# Side-chain swaps in a minibinder against RecX

The target was the regulatory protein RecX from Actinomycetes: MPYTQRRRTEEPGGSSDSSRAERELSPQDPAERARAICLRLLTGTPRTRKQLADALAKREISDEVAQEVLCRFEDVGLINDAAFADAWVESRHHGRGLARRALARELRTKGVDAALIDDAVGQLDSDQEEMTARELIARKLRATRGLERDKRLRRLAGMLARKGYSEGMALRVVRQALEEEGEDTDGLDEGFD

The starting binder was: SSILKIIIRILVRLFNKVQFPLYFKDNDDDDDDDDDDDDVDRRMLQIFASLIRILFPMLFEEQ

Structure prediction before any mutation:
């Protein structure tokens, strides 16, 4: 068997460039490298276009090549920020009770374009938000019965506020739930505005 | 060229069909059970991705 791993005998090692040597020893066109990077990342988790663009930039793919590859991936549906946003809204509204404001904020953090965010959260209307808010409050109402009226209001309204419900809807839903329970809500008139 | 585009779009749809449910299964606090189905799904994603990677450049060589 001929000993042909002689490449290393003539080359004094440059240890720090082994990763760069791999890139240079693999003379793939930059678009093929970009596609491979994006597919590997997408195999891990769904990614927005912005997340993939940022990842390509970190790996020294030129913006021109990156935009071409990303546009092609959008054409075939590998990148689909609208579908990402729709799935996010479905998962987080029904699973965590988030209202449109909180959903939009999260999608903005993921880099989804504002128009696509508006389309995705627009699937929820005020009636759906209010129904979800009432369900959230109904689950928590009994657990707060031992608290003073002011504490019940603040706790329940605060929960809804953290989930992105408007102050007006939060106050209305909480006051109605306390009234239907038979609880006097006189303190609610003083300053939740 | 048209046939290759159709094949790639089918592969992408299959990829997305496996990927989205796997990710949106609330992986934030996923210390529950190691489901063997998740391993199969990840292997399917790898296969679909490999096929897409092989076929995608061929779109640009058909003129």
């Amino acid at each position: 068997m001929p000993y042909t791993q002689r490449r290393r005998t003539e080359e004094p090692g440059g240890s720090s460039d082994s990763s760069r040597a791999e890139r240079e020893l693999s003379p793939q066109d930059p678009a093929e490298r970009a596609r491979a990077i994006c597919l590997r990342l997408l195999t891990g988790t769904p990614r927005t276009r912005k997340q993939l663009a940022d990842a390509l930039a970190k790996r020294e793919i030129s913006d021109e090549v990156a935009q071409e590859v990303l546009c092609r991936f959008e054409d075939v549906g590998l990148i689909n920020d609208a579908a990402f946003a729709d799935a996010w809204v479905e998962s987080r509204h029904h699973g965590r009770g988030l209202a449109r404001r909180a959903l939009a904020r999260e999608l903005r953090t993921k880099g989804v374009d504002a128009a696509l965010i508006d389309d995705a959260v627009g699937q929820l209307d005020s009636d759906q938000e209010e129904m979800t808010a009432r369900e959230l409050i109904a689950r928590k109402l009994r657990a707060t019965r031992g608290l003073e009226r002011d504490k019940r209001l603040r706790r329940l309204a605060g929960m809804l506020a953290r989930k992105g419900y408007s102050e007006g809807m939060a106050l209305r839903v909480v006051r109605q739930a306390l009234e239907e329970e038979g609880e006097d809500t006189d303190g609610l008139d003083e300053g939740f505005d | 060229s048209s046939i290759l585009k159709i094949i790639i779009r089918i592969l992408v749809r299959l990829f997305n069909k496996v990927q989205f449910p796997l990710y949106f299964k609330d992986n934030d606090d996923d210390d529950d059970d190691d489901d063997d189905d998740d391993d199969v799904d990840r292997r399917m994603l790898q296969i679909f991705a490999s096929l897409i990677r092989i076929l995608f450049p061929m779109l640009f060589e058909e003129q």

All structures and binding outcomes here were computed, and none was tested by experiment.

## 1. D30→N + R53→E + F56→I + P57→N

These swaps were predicted to strengthen binding over the starting sequence, and the design became the reference. In binder helix 2, P57 had only grazed RecX R35, whereas N57 hydrogen-bonded to both E32 and R35. E53 kept target L39 but lost A36, and the smaller I56 kept R35 and F73 but lost R72 and V76. The binder's loop position 30 made no lasting contact. The new hydrogen bonds may have outweighed the lost packing, although no swap was tested alone.

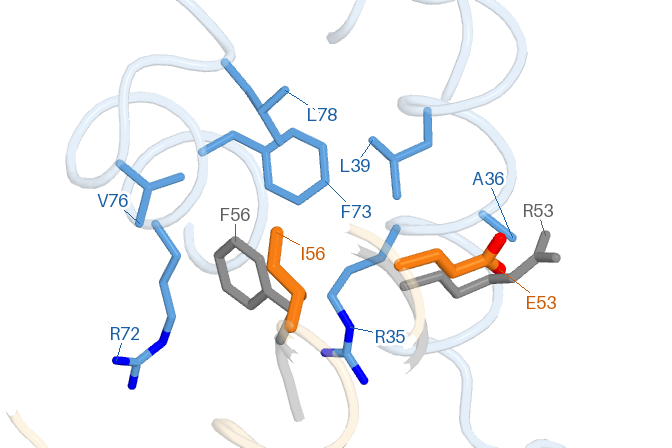
F56→I and R53→E near RecX R35, L39 and F73, with old side chains gray, new ones orange and target residues blue. Throughout, dashed lines are the polar contacts of just the one model drawn; the text counts only contacts that most of the models share.

## 2. Y23→F

Predicted affinity rose, and the swap was carried forward. Y23 in binder helix 1 had rested on RecX T45 and P46, and F23 added G44. Removing the hydroxyl probably let the ring settle more closely against this loop.

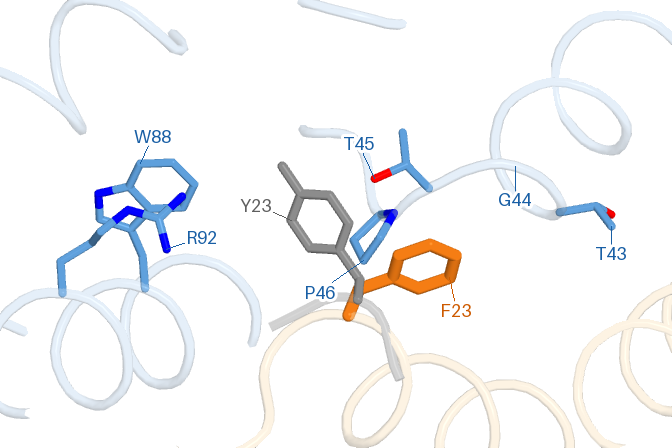
Y23→F beside RecX G44, T45 and P46.

## 3. I8→E + F24→K + A49→N + F60→D

The modelled interaction got much weaker, and the binder could not be placed reliably. I8 had lain against RecX V76, F24 against P46, A87 and W88, and F60 against R35 and R72, while A49 had skimmed L39 and T43. Putting charges at three hydrophobic contacts plausibly cost too much packing.

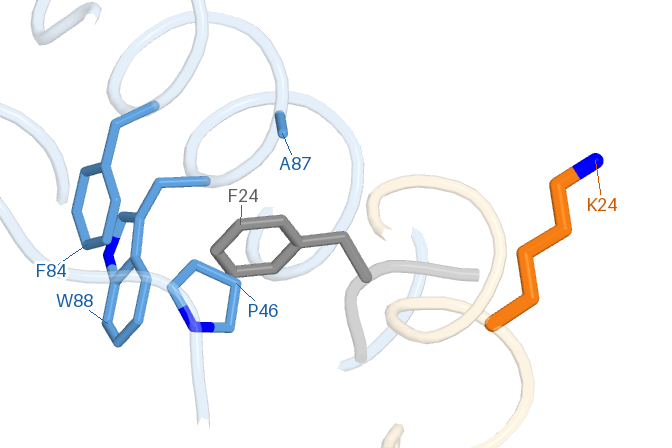
F24→K laid onto the reference pose, near RecX P46, F84, A87 and W88.

## 4. V12→A + N16→W + I52→L + I56→F

This design underperformed in silico. Of RecX V76, G77 and L78, all covered by V12, the shorter A12 reached only L78. W16 kept the hydrogen bond to the target's G77 backbone and added packing, L52 matched I52, and F56 regained target R72 and V76. Binder F24, however, lost RecX P46. Shortening position 12 may have cost more than the added rings supplied.

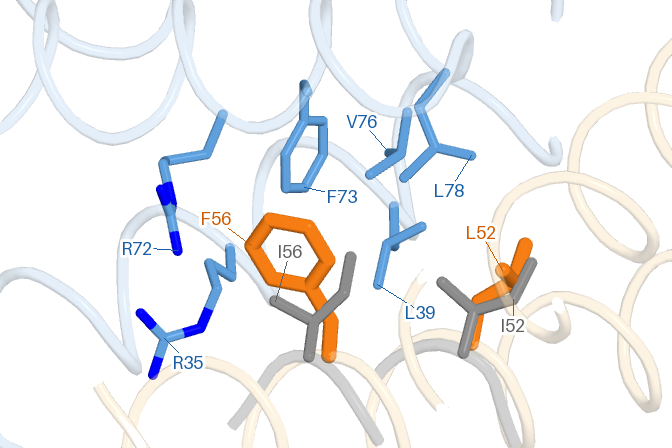
I56→F and I52→L among RecX R35, L39, R72, F73, V76 and L78.

## 5. K5→E + N27→G + F60→L

The modelled interaction got stronger, making this the new reference. Binder position 5 stayed off the target, G27 gave up the contacts of N27 with RecX S91 and G95, and L60 kept R35 but lost R72. Elsewhere, binder R9 traded packing on target V76 for a salt bridge with D75. That bridge may have helped, but the swapped residues' own contacts did not explain the gain.

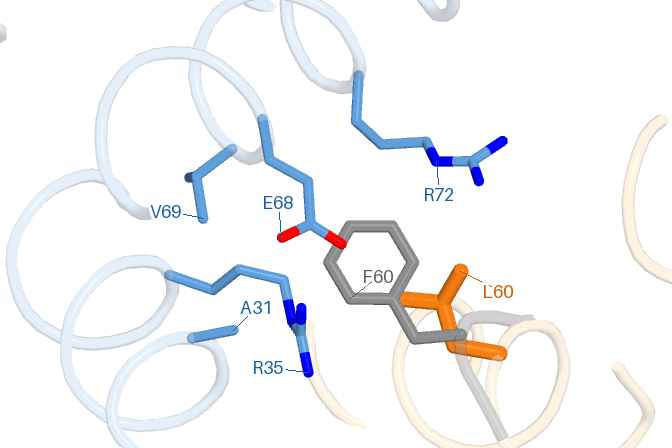
F60→L near RecX R35 and R72.

## 6. D26→K + D29→E + E62→M

Predicted affinity was essentially unchanged, so the reference stood. In the binder's loop, D26 had only brushed RecX S91 and G95, whereas K26 formed a salt bridge with E90. Binder positions 29 and 62 stayed clear of the target. A charge pair on a flexible loop may be worth little.

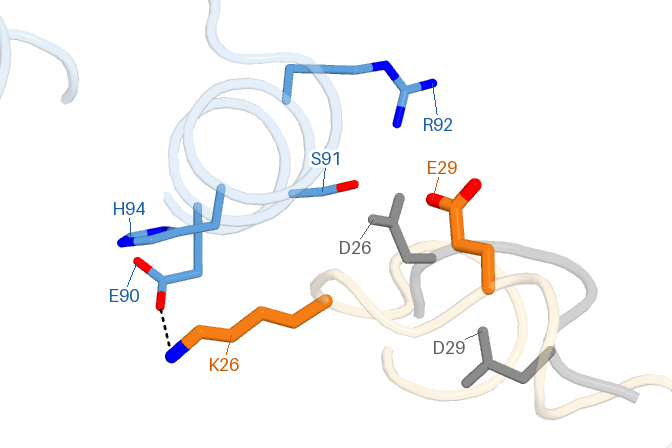
D26→K and D29→E near RecX E90 and S91, with the old binder laid onto the new pose.

## 7. I8→L + D26→E + R42→E

The combination was predicted to weaken binding sharply. L8 still met RecX V76, and E26 gained a hydrogen bond to S91 and a salt bridge with R92. Binder position 42 lost only a faint touch on target G44. The damage may have arisen further away, where binder N57 lost its hold on RecX E32.

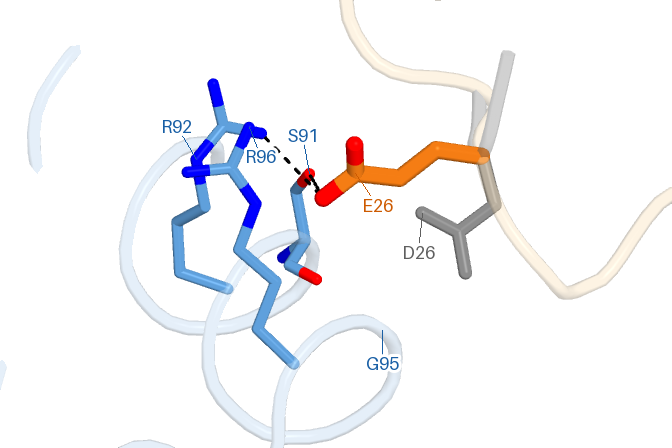
D26→E beside RecX S91 and R92.

## 8. R9→E + L11→A + D26→E + L45→K

Predicted affinity fell steeply, and no dependable pose emerged. R9 had engaged both the backbone and the carboxylate of RecX D75, which a glutamate would be expected to repel. Binder L11, D26 and L45 had made little or no target contact, though losing the leucines could have disturbed the binder's fold.

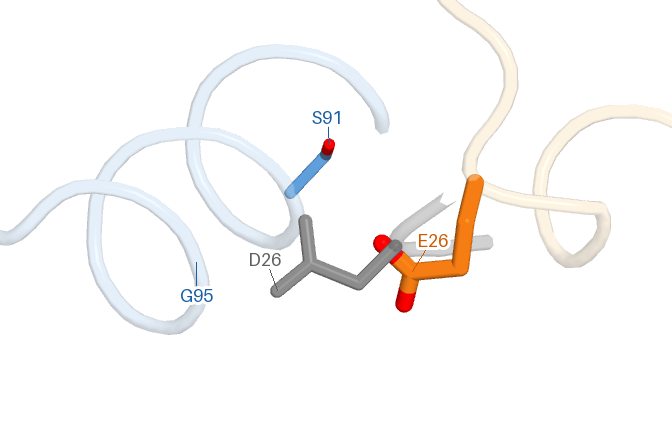
D26→E laid onto the reference pose, near RecX S91 and G95.

## 9. F15→Y + F23→V + D26→L + E53→D

The design underperformed badly in silico. Y15 hydrogen-bonded to the backbone of RecX L42 and T43 but no longer packed on T43, and V23 kept only P46, losing G44 and T45. D53 gained a salt bridge with target R35, while L26 scarcely reached the target. Binder F24 also lost RecX P46 and F84. New polar contacts apparently could not replace the aromatic packing.

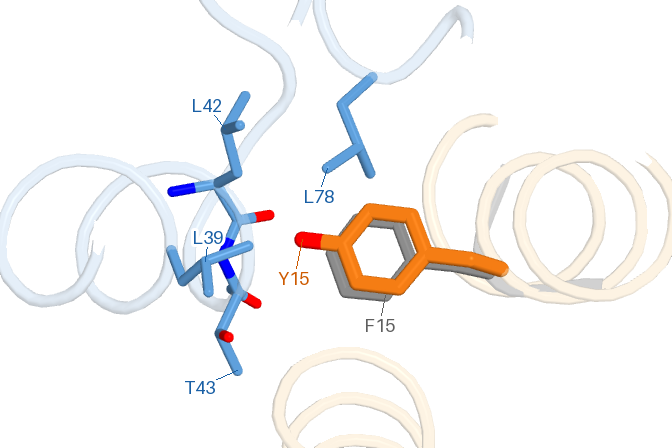
F15→Y near RecX L42, T43 and L78.

## 10. V12→I + F20→H + F23→A + Q63→R

The modelled interaction got far weaker. I12 preserved the contacts of V12, and binder position 63 had been marginal. F20, however, had spanned RecX P46, A83, F84 and A87, and H20 held none of them, while A23 retained only P46. Losing both phenylalanines was the likeliest cause.

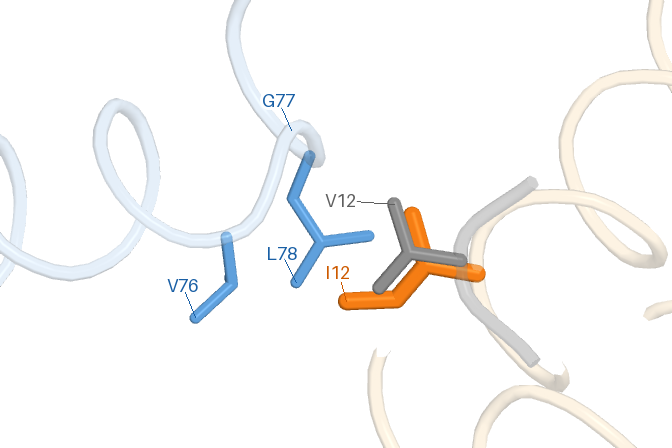
V12→I against RecX V76, G77 and L78.

## 11. V40→E

This swap left predicted binding about level and was not kept. Neither side chain at this position in binder helix 2 engaged RecX, which presumably explained the tolerance for a charge.

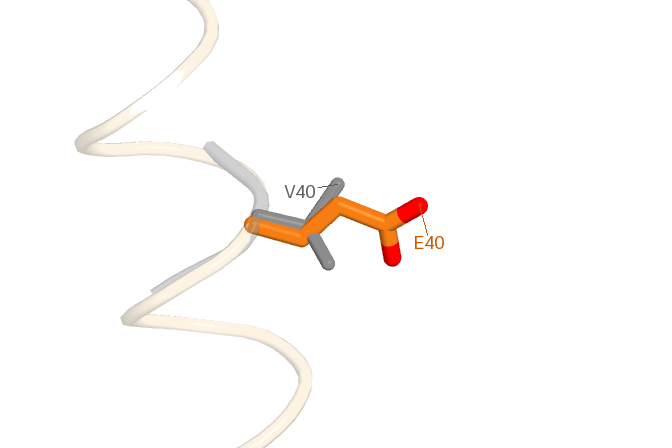
V40→E, with no RecX residue close enough to be drawn.

## 12. F15→P + F24→Y + A49→M + E53→L

Predicted affinity dropped far below that of the reference, with no trustworthy pose. F15 had covered RecX L42, T43 and L78, and proline would both remove that ring and tend to kink binder helix 1. The effects of Y24 near target W88, and of M49 and L53 near L39, could not be separated.

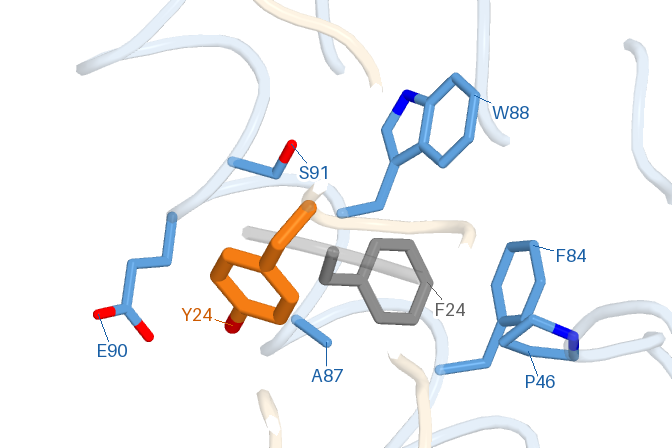
F24→Y near RecX P46, F84, A87 and W88.

## 13. F15→M + N16→A + Q19→M + D26→Y

These swaps were predicted to weaken binding greatly, and the binder's placement became uncertain. N16 and Q19 had hydrogen-bonded to the backbone of RecX G77 and L42, respectively, and neither replacement side chain could donate such a bond. The simultaneous loss of the binder's F15 ring probably compounded this, whereas D26 had been peripheral.

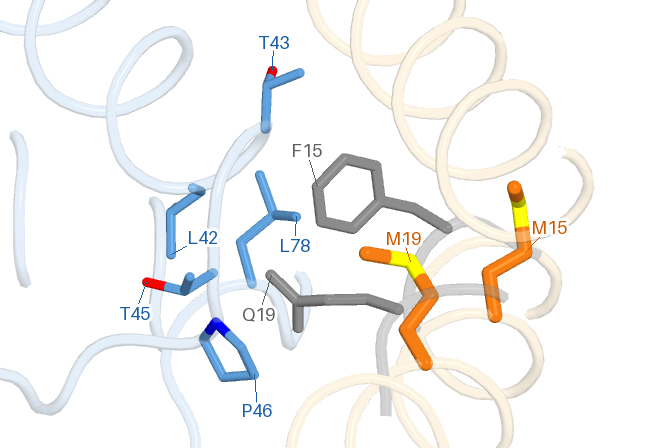
Q19→M and F15→M near RecX L42, T43, P46 and L78.

## 14. I8→F + F15→K + Q19→A

In silico, this design underperformed by a wide margin and found no convincing pose. K15 would bring a charge to RecX L42 and L78, A19 could not supply the side-chain hydrogen bond to L42, and F8 might crowd V76. Any of these could have contributed.

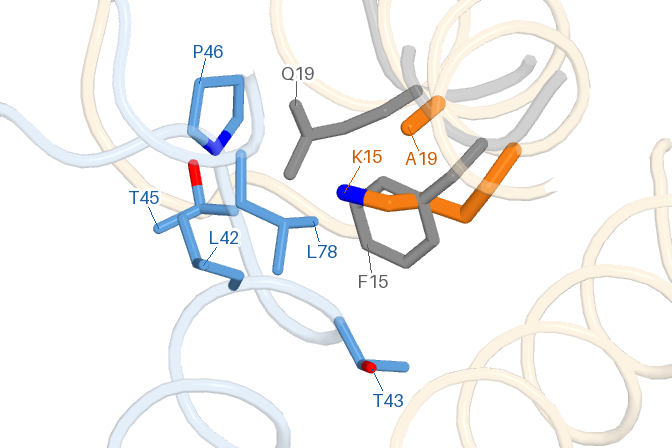
F15→K and Q19→A laid onto the reference pose, near RecX L42, T43, P46 and L78.

## 15. F15→L + A49→D + I56→V + L60→I

The modelled interaction became much weaker, leaving the pose unresolved. L15 offered less surface than phenylalanine to RecX L42, T43 and L78, and D49 would set a carboxylate against hydrophobic L39. These seemed likelier causes than the conservative swaps at binder positions 56 and 60, near target R35.

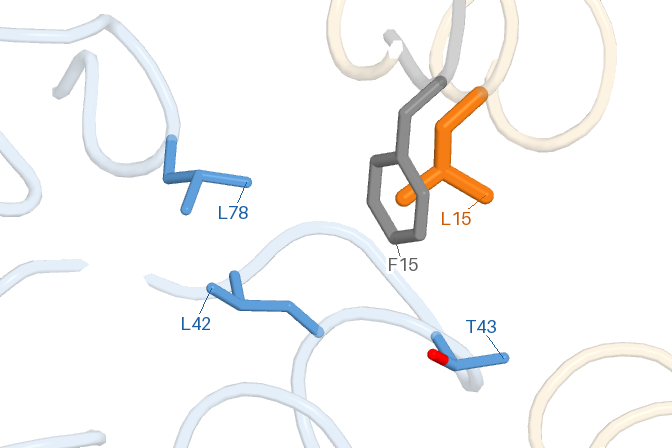
F15→L beside RecX L42, T43 and L78.

## 16. N16→H + Q19→S + Q46→H

Predicted affinity held roughly steady, and the reference was retained. H16 kept the hydrogen bond to the RecX G77 backbone, added one to L78 and packed against that leucine. Binder H46 settled on target T43. These gains may have offset the hydrogen bond to target L42 that S19 gave up and the salt bridge lost by binder R9.

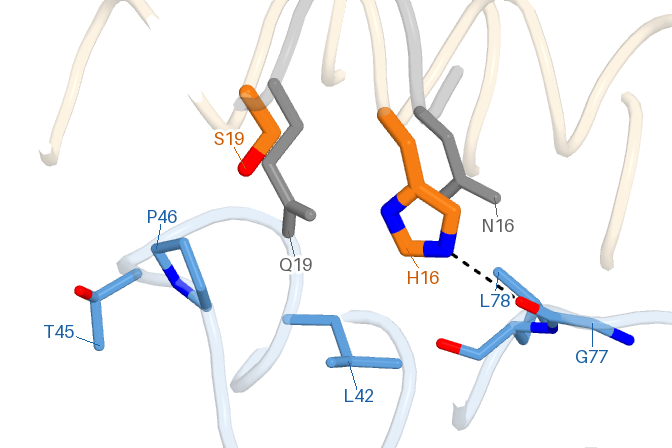
N16→H and Q19→S near RecX L42, P46, G77 and L78.

## What RecX wants from a binder

Design 5 was the best overall, with a confidently modelled interface and predicted binding far stronger than at the start. It carried K5→E + Y23→F + N27→G + D30→N + R53→E + F56→I + P57→N + F60→L.

Its sequence was: SSILEIIIRILVRLFNKVQFPLFFKDGDDNDDDDDDDDDVDRRMLQIFASLIEILINMLLEEQ

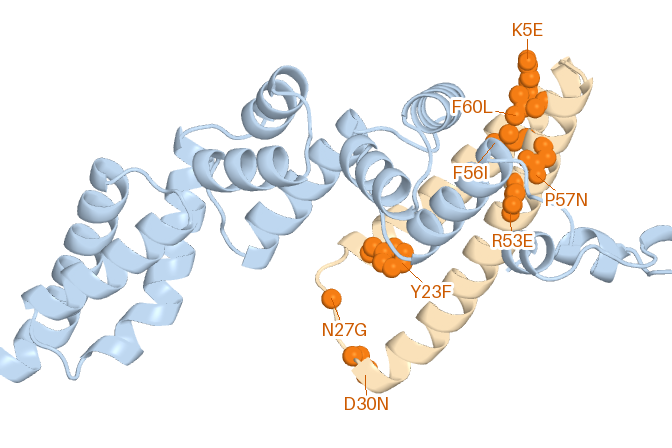
The final complex, with RecX pale blue, the binder pale orange and side chains that differ from the start as orange spheres.

The predictions favored a hydrophobic face on binder helix 1. I8 and V12 covered the RecX V76–L78 stretch, F15 met L42, T43 and L78, and F20 and F24 spanned P46 and the A83–S91 helix. At binder position 23, phenylalanine was preferred to tyrosine against target G44–P46, the only gain traced to a single swap. Every design that replaced F15 fared far worse, although always with other swaps present.

Polar side chains were favored where they could reach backbone or charged groups: R9 at RecX D75, N16 at G77, Q19 at L42, and N57 at E32 and R35. Histidine at binder position 16 was tolerated together with serine at 19. On helix 2, the preferred design placed small or aliphatic residues at 49, 52 and 60, against target L39, L78 and R35.

The predictions argued against shrinking the helix 1 phenylalanines, placing charges on hydrophobic contacts, reversing the charge of R9 or putting proline within helix 1. Extra salt bridges from binder loop position 26 brought no predicted gain in the combinations tried.